# Nanobody substitutions at a surface of ferrihemoglobin reductase

The surface that this nanobody covers on ferrihemoglobin reductase from Hexamita inflata is assembled from helices, strands and loops. Leucines, isoleucines and a tryptophan provide nonpolar patches, interspersed with acidic, basic and neutral polar side chains.

The target sequence, which may be one domain of the protein: MDRRMAVRKQMLEEFFKSLEGRNLLTKQQASEIRIKPEEVCKHNNYKDAWFSFRGYVYDVTPYNDFHPGGLGCFAEFFGYDVTNAVMVHRHVNIESYIGKLVIGILDGEPLLPNSKKLQIEKGHL

The starting nanobody, of 115 residues: QLQLVESGGGLVQAGGSMRLSCAASRNVDIFYAGWHRQAPGKQRELVAKIISDDTDYADSVKGRFTISRDNTKNTVYLQMNSLKVEDTAVYYCAALVLGTADLYWGQGTQVTVSS

The predicted pose of the binder on its target:
């Protein structure tokens, strides 16, 4: 087993252990909380961080508290959609880290950071 | 660690009014709050919710119930007017607090509406 994979596995196990006893939302409960993309954008820093991913909204602040900097290249996406970024970074299965931190469903079109948003809006005018 | 404590329930005559309170045990930023109720033999149902500043209500309580939030007191309220016997239930508050990804529940408060 690769040493980096073993360390990552152990850290993930420790994170999940840190979540024991918490009242995390079930998938059904999260489906009842519709969150607009504009609201997600307000939660865009390490101490108050949300993602949208494949139509779900996640509050990843507990992971940032547990492992500061551990989300690495996804930090520019705090407040935004990470669906495409996760697909490009296939060696990092972010859902296995944050999947239990679901807080709602996205009510509207996913948004990207300004640099990605400008690329999308080129053809808009 | 964080606790939600409901208060304000009790016995009230039909047509009367009652205000429920749900107080957090420490200073928190509440993003989502909901009032749910469960009548005997029935499933728990959402009756009112507030997400940021947007409110929504079950059809059975629209125009009679008002949810509100006072973040300076870390408290969520449910003002219930024109109460009906069918409003009789245990009322639970639920809150999603920024930075935790947890949905917190109160222990419930009984509301009994007599005819």
């Amino acid at each position: 087993m690769d040493r980096r994979m073993a360390v990552r596995k152990q850290m993930l196990e420790e994170f999940f252990k840190s979540l024991e006893g918490r009242n995390l939302l079930t998938k059904q409960q999260a489906s009842e909380i519709r969150i607009k993309p504009e609201e997600v954008c307000k939660h865009n820093n390490y101490k108050d961080a949300w993602f949208s991913f494949r139509g779900y909204v996640y509050d990843v602040t507990p992971y940032n508290d547990f492992h500061p900097g551990g989300l690495g290249c996804f930090a520019e996406f705090f407040g935004y959609d990470v669906t495409n970024a996760v697909m490009v970074h296939r060696h990092v299965n972010i859902e296995s880290y944050i999947g239990k931190l679901v807080i709602g469903i996205l009510d509207g079109e996913p948004l990207l950071p300004n640099s990605k948003k400008l690329q999308i809006e080129k053809g808009h005018l | 660690q964080l606790q939600l404590v409901e208060s304000g329930g009790g016995l009230v005559q039909a047509g009367g009014s009652m205000r429920l309170s749900c107080a957090a045990s420490r200073n928190v930023d509440i993003f989502y709050a909901g009032w749910h109720r469960q009548a005997p033999g029935k499933q728990r149902e959402l009756v009112a919710k507030i997400i940021s500043d947007d409110t929504d209500y079950a059809d059975s309580v629209k125009g009679r119930f008002t949810i509100s939030r006072d973040n300076t007191k870390n408290t969520v309220y449910l003002q219930m007017n024109s109460l009906k016997v069918e409003d009789t239930a245990v009322y639970y508050c639920a809150a999603l607090v920024l930075g935790t990804a947890d949905l917190y529940w109160g222990q419930g408060t009984q509301v009994t509406v007599s005819s």

Residues are numbered sequentially along each chain, not by an antibody convention. All structures and binding outcomes here are computed rather than measured. Each round makes one substitution in a binding loop (CDR1, CDR2 or CDR3) of the template, the best nanobody so far, and is judged against that template.

## Round 1: L to V at position 103

In CDR3, L103 rests against target L25 and forms a main-chain hydrogen bond with the backbone of target N23. Valine is flagged as probably binding far more loosely than the template, so leucine stays. The variant cannot be placed on the target with confidence. A shorter side chain that branches beside the backbone may both lose reach and strain the backbone pairing.

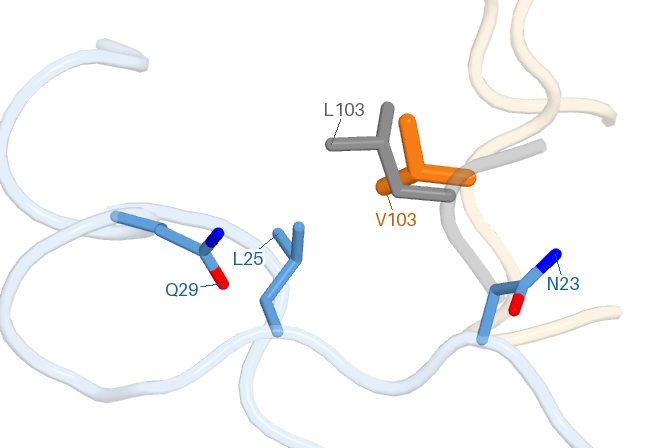
L to V at position 103 near target N23, L25 and Q29, with the old side chain gray, the new one orange and target residues blue. Only one of the repeated predictions is pictured each time, with dashes for its possible hydrogen bonds; a bond that most other predictions lack is treated as absent in the text.

## Round 2: G to R at position 99

G99, in CDR3, hydrogen-bonds through its backbone to target D59. For predicted binding, arginine is severely detrimental, and glycine is kept. No reliable pose emerges. Although arginine could in principle pair with aspartate, the loop may lack room for it or need a conformation that favors glycine.

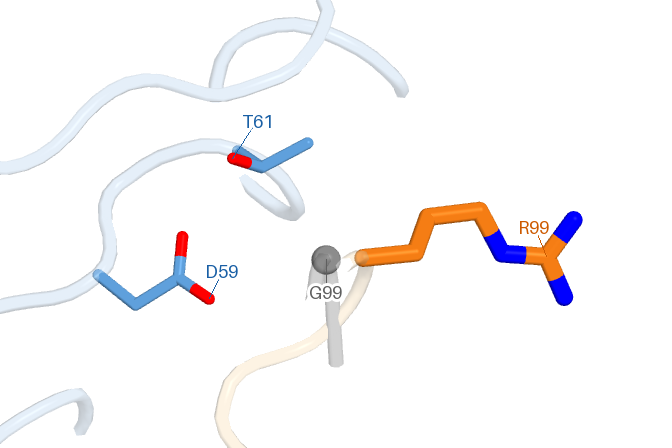
G to R at position 99, overlaid on the template's pose beside target D59 and T61.

## Round 3: D to E at position 102

D102, in CDR3, lies against target R22 and N23 and forms a salt bridge with the arginine. Per the model, glutamate probably boosts affinity greatly, and it enters the template. E102 touches both residues and hydrogen-bonds to the backbone of target N23, but shows no salt bridge. Its extra methylene may let the acid settle more comfortably along this target loop.

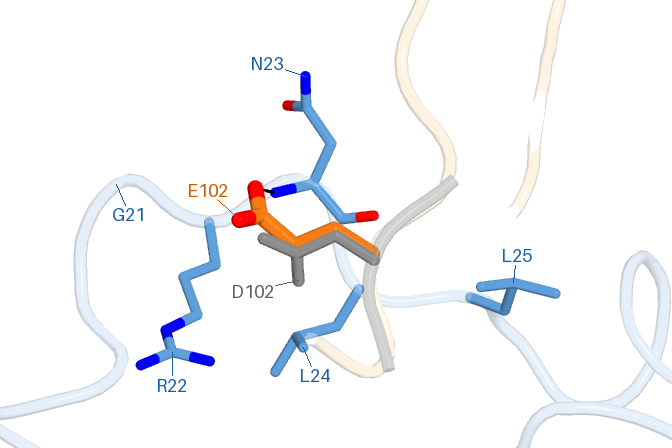
D to E at position 102, with target residues G21 through L25.

## Round 4: L to H at position 103

Histidine replaces the CDR3 leucine that touches target L25 and pairs backbones with target N23. The predicted outcome is a large loss of binding, and the template stands. H103 keeps both contacts, but binder K49 loses its hydrogen bond to the backbone of target E32. A polar ring probably suits the nonpolar neighbor poorly and may shift the nanobody.

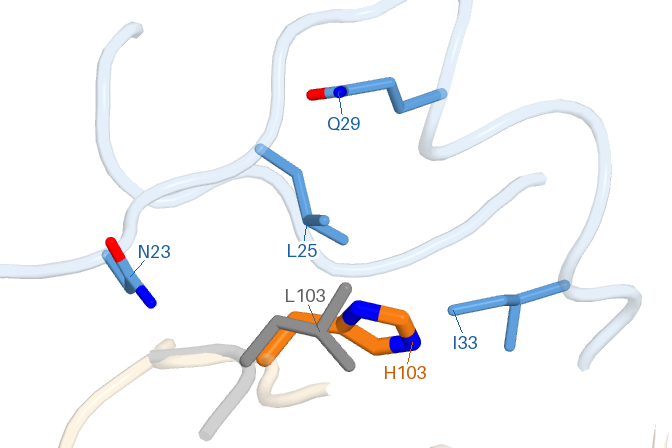
L to H at position 103, with target N23, L25, Q29 and I33.

## Round 5: G to I at position 99

Isoleucine adds a branched hydrocarbon where the backbone of binder G99 meets target D59. This variant is flagged as probably much looser, and it is set aside. The model finds no dependable binding arrangement. Since charged and nonpolar replacements fare alike, glycine's small size or backbone freedom is probably what matters.

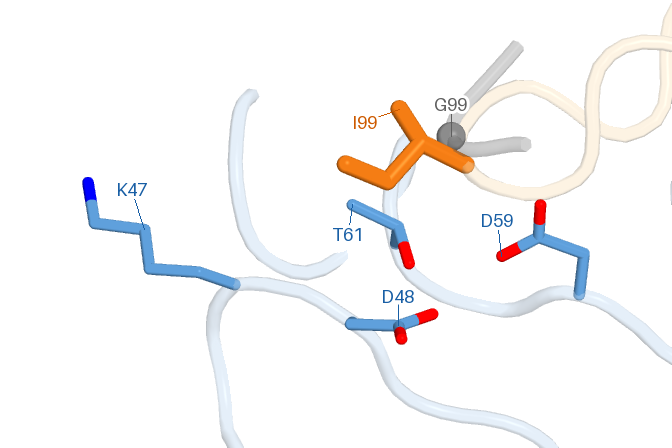
G to I at position 99, overlaid on the template's pose near target K47, D48, D59 and T61.

## Round 6: D to R at position 29

D29, in CDR1, has no consistent contact with the target. For modelled binding, arginine is beneficial, and it is carried forward. R29 only grazes target D48, so the gain may be electrostatic: a positive charge replaces a negative one near a target acid, an effect that needs no close packing.

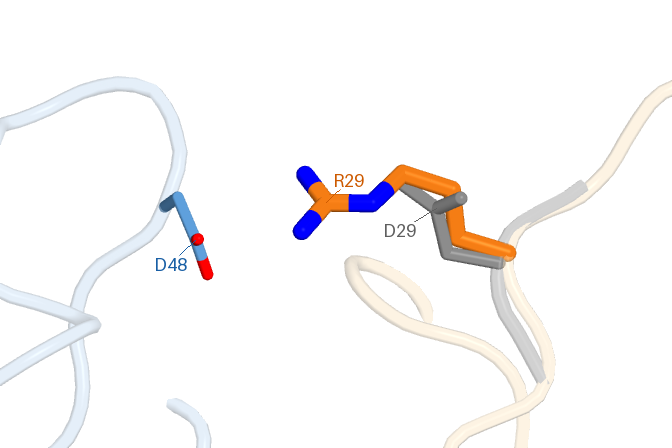
D to R at position 29, with target D48.

## Round 7: L to F at position 103

Phenylalanine replaces binder L103, the partner of target N23 and L25. The model suggests that this lowers affinity, and leucine remains. F103 preserves those contacts and reaches target I33. However, binder E102 loses its packing and hydrogen bond with target N23, which binder Y104 now touches. The ring seems to gain contact at the cost of rearranging its neighbors.

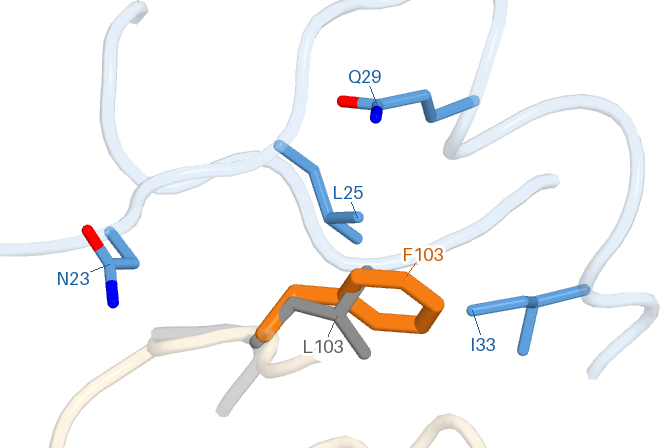
L to F at position 103, with target N23, L25, Q29 and I33.

## Round 8: S to R at position 52

S52, in CDR2, hydrogen-bonds to E39 on a target helix. The computed outcome of arginine is a steep loss of binding, so serine is retained. The variant has no trustworthy pose. Despite its complementary charge, arginine is probably too long for a space that suits a small hydroxyl.

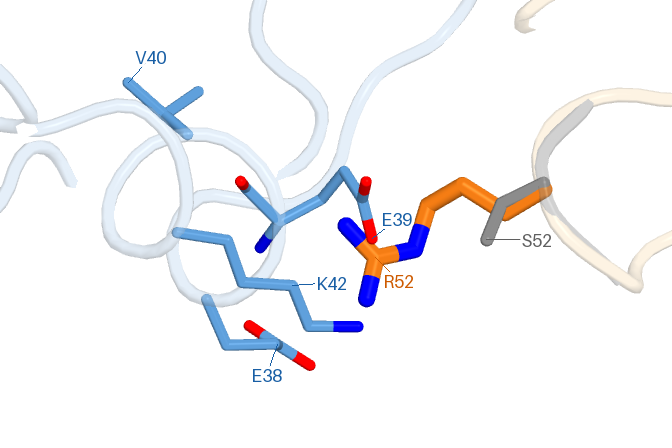
S to R at position 52, overlaid on the template's pose near target E38, E39, V40 and K42.

## Round 9: S to E at position 52

Glutamate replaces the same serine, removing the hydroxyl that bonds to target E39. It is flagged as probably looser than the template and is not adopted. E52 presses against target E39, bringing like charges together, so repulsion plausibly takes the place of a hydrogen bond.

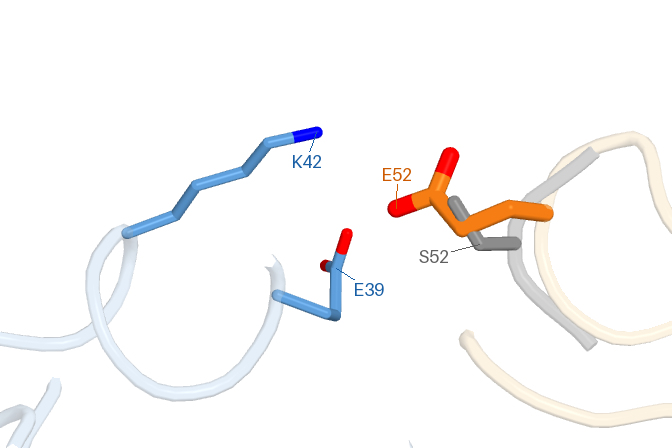
S to E at position 52, with target E39 and K42.

## Round 10: Y to D at position 32

Y32, in CDR1, covers I33 on a target strand. Aspartate is predicted to be highly detrimental to binding, and tyrosine stays. The variant's placement is uncertain, but a short, charged group is presumably a poor substitute for an aromatic ring against hydrocarbon.

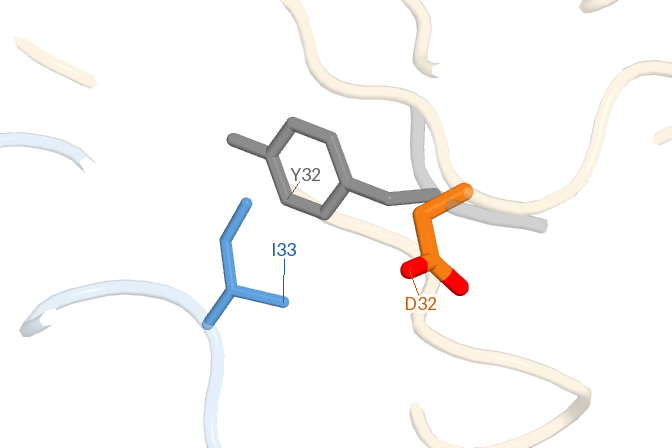
Y to D at position 32, overlaid on the template's pose beside target I33.

## Round 11: F to Y at position 31

F31, in CDR1, nestles against target I35, E39 and W50. Per the model, tyrosine probably lowers affinity sharply, leaving the template unchanged. Y31 touches the same residues, so the contacts do not explain the result. One possibility is that the added hydroxyl sheds water without finding a hydrogen-bond partner.

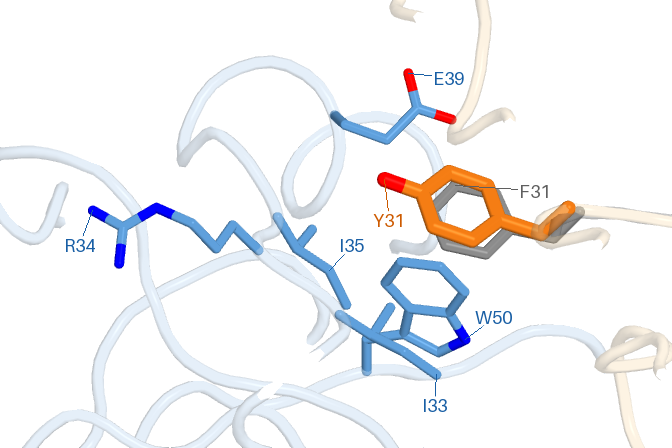
F to Y at position 31, with target I33, R34, I35, E39 and W50.

## Round 12: E to D at position 102

Aspartate returns in place of binder E102, which touches target R22 and N23 and bonds to the latter's backbone. The expected outcome is a large loss of binding, so glutamate is kept. D102 retains these contacts and adds a salt bridge to target R22, while binder S52 loses its bond to target E39. The backbone bond alone therefore cannot explain glutamate's advantage. The shorter acid may satisfy its partners only by displacing the nanobody elsewhere.

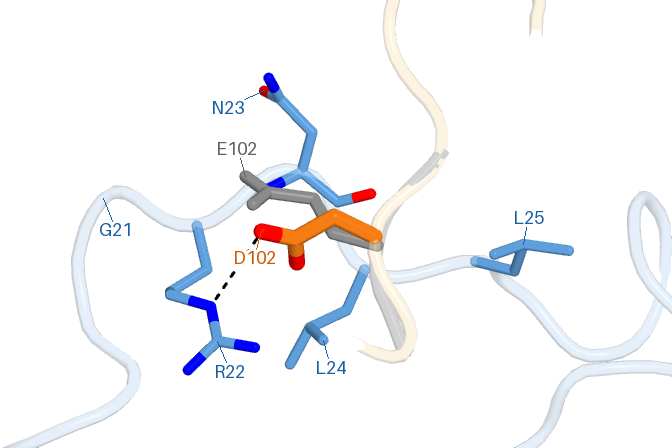
E to D at position 102, with target residues G21 through L25.

## Round 13: L to V at position 98

L98, in CDR3, leans on target H43 and W50. Valine is flagged as probably tighter, and it joins the template. Of those partners V98 keeps only H43, and binder L96 leaves target I103, but binder R29 now forms a salt bridge with target D48. The smaller side chain may allow a seating that brings this charged pair together.

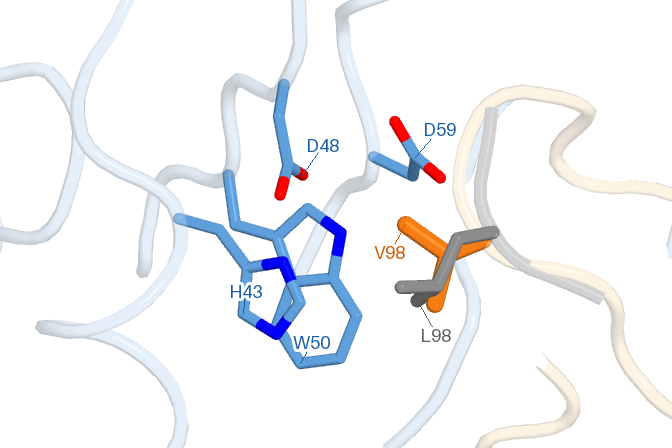
L to V at position 98, with target H43, D48, W50 and D59.

## Round 14: E to L at position 102

In the current template, binder E102 lies against target R22. For computed binding, leucine is detrimental, and glutamate remains. L102 touches target R22 and L24, and binder L96 regains target I103, but the backbone of binder T100 loses its bond to target R22. The added packing apparently cannot make up for that bond and for a negative charge near the arginine.

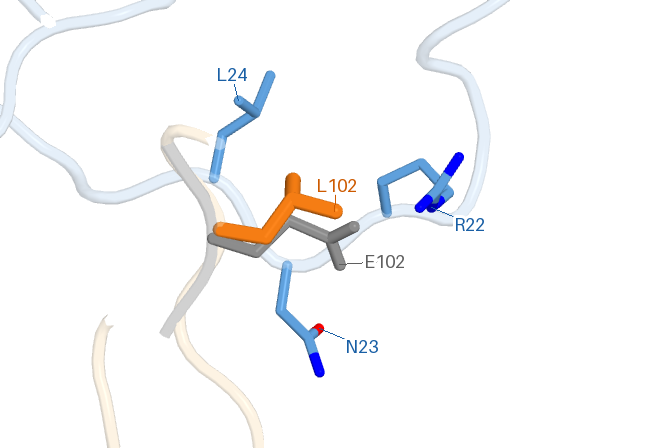
E to L at position 102, with target R22, N23 and L24.

## Round 15: L to I at position 96

L96, in CDR3, now rests on target L25. Per the model, isoleucine probably does not alter affinity appreciably, and the template keeps leucine. I96 makes the same contact, suggesting that different branching is tolerated when size and nonpolar character are preserved.

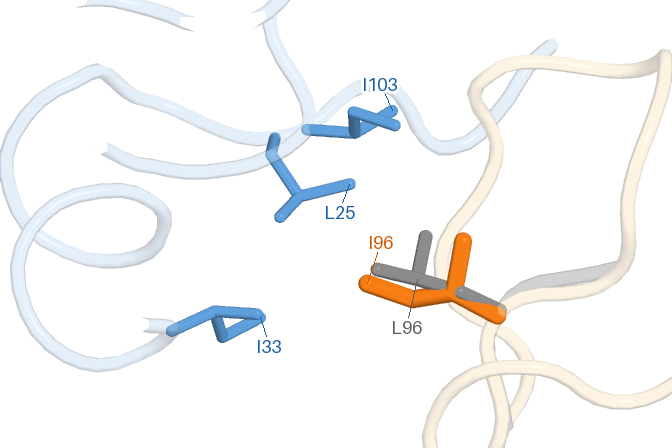
L to I at position 96, with target L25, I33 and I103.

## Round 16: L to F at position 96

Phenylalanine puts a ring where binder L96 meets target L25. The modelled outcome is a large loss of binding, and the substitution is dropped. F96 touches target L25 and I103, and the backbone of binder T100 gains a bond to target D59. These additions do not account for the loss, though the bulky ring may strain CDR3.

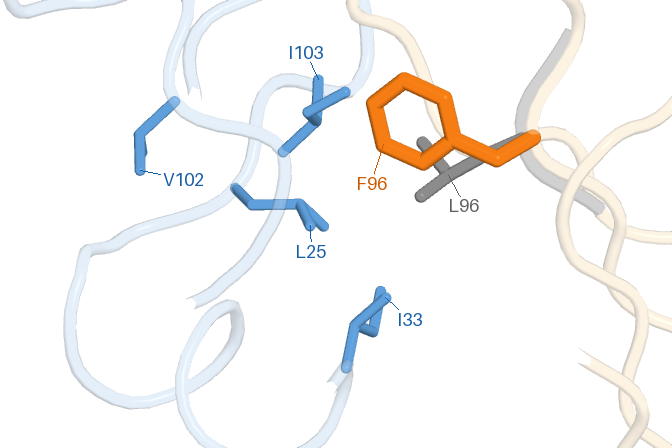
L to F at position 96, with target L25, I33, V102 and I103.

## Round 17: T to W at position 100

T100, in CDR3, hydrogen-bonds through its backbone to target R22. Tryptophan is flagged as probably far looser, so threonine stays. The backbone bond persists and binder L96 gains contact with target I103, leaving no evident cause among the contacts. The large indole may disfavor the loop's bound shape.

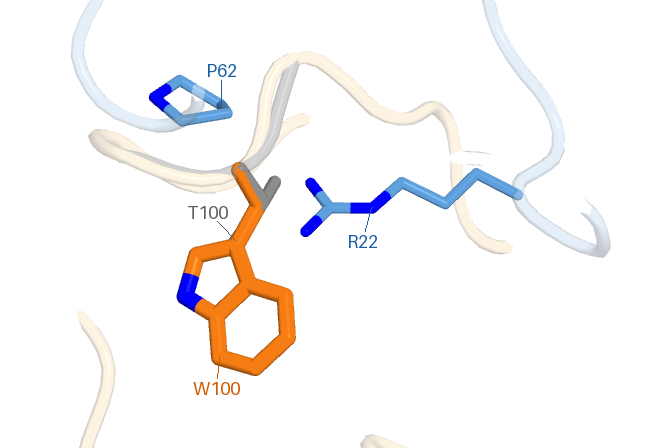
T to W at position 100, with target R22 and P62.

## Round 18: L to Y at position 96

Tyrosine replaces binder L96 beside target L25. It is predicted to be detrimental to binding, and leucine is retained. Y96 touches target L25, D59 and I103 and hydrogen-bonds to the aspartate. That bond may partly offset the cost of a ring here, which would fit a milder loss than with phenylalanine.

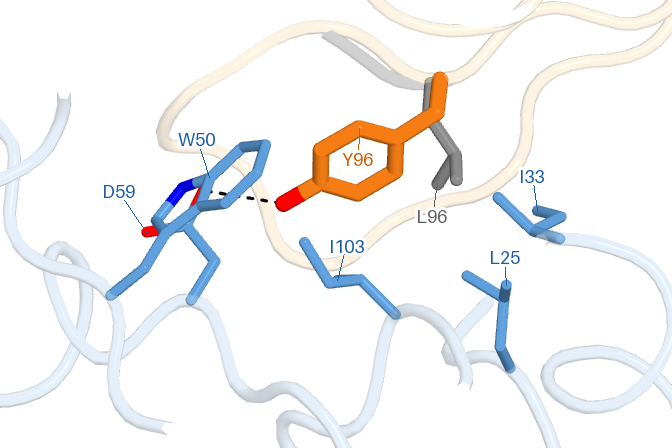
L to Y at position 96, with target L25, I33, W50, D59 and I103.

## Round 19: I to Y at position 51

I51, in CDR2, sits against target I33. According to the model, tyrosine probably lowers affinity, and isoleucine stays. Y51 instead touches and hydrogen-bonds to target R34. This polar contact, which must compete with water, is probably worth less than the nonpolar packing it replaces.

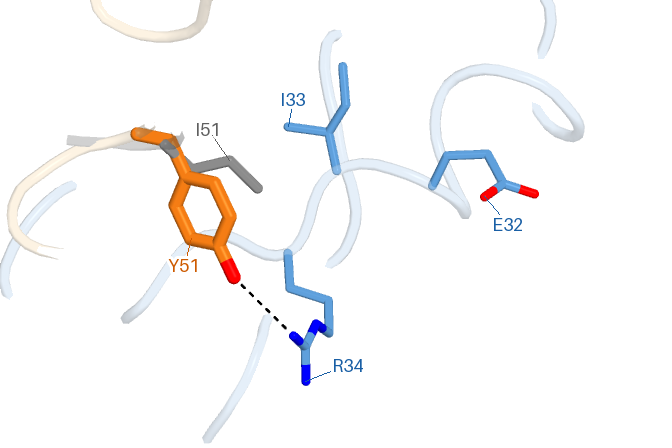
I to Y at position 51, with target E32, I33 and R34.

## The final design

The best design is the template from round 13, which carries D to R at position 29, L to V at position 98 and D to E at position 102. It is predicted to bind far better than the start, and its interface is modelled with confidence.

Its sequence: QLQLVESGGGLVQAGGSMRLSCAASRNVRIFYAGWHRQAPGKQRELVAKIISDDTDYADSVKGRFTISRDNTKNTVYLQMNSLKVEDTAVYYCAALVVGTAELYWGQGTQVTVSS

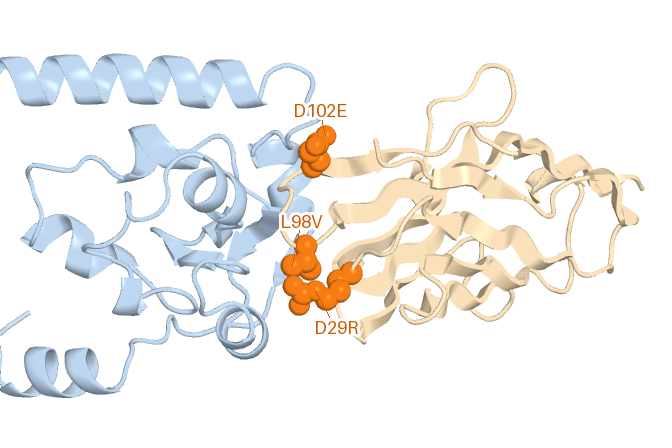
The whole final complex, with the target pale blue, the binder pale orange and side chains that differ from the start as orange spheres.

## What this target wants from a binder

The predictions favor closely sized side chains over the target's nonpolar patches: phenylalanine at binder position 31 against target W50, and tyrosine at 32 and isoleucine at 51 against target I33. In CDR3 they favor leucine or isoleucine at 96 against target L25, and valine at 98 against target H43.

The following stretch of CDR3 engages largely through its backbone. The preferred residues are glycine at 99, threonine at 100 and leucine at 103, whose main chains bond to target D59, R22 and N23 respectively. Charged target residues are best met by arginine at binder position 29 for D48, serine at 52 for E39, and glutamate at 102 for R22.

The predictions disfavor bulk at binder positions 52, 99 and 100, rings at 51, 96 and 103, acids at 32 and 52, a hydroxyl on the ring at 31, and shorter side chains at 102 and 103. Added contacts often accompany weaker predicted binding here, so a substitution is best judged by its effect on the whole interface.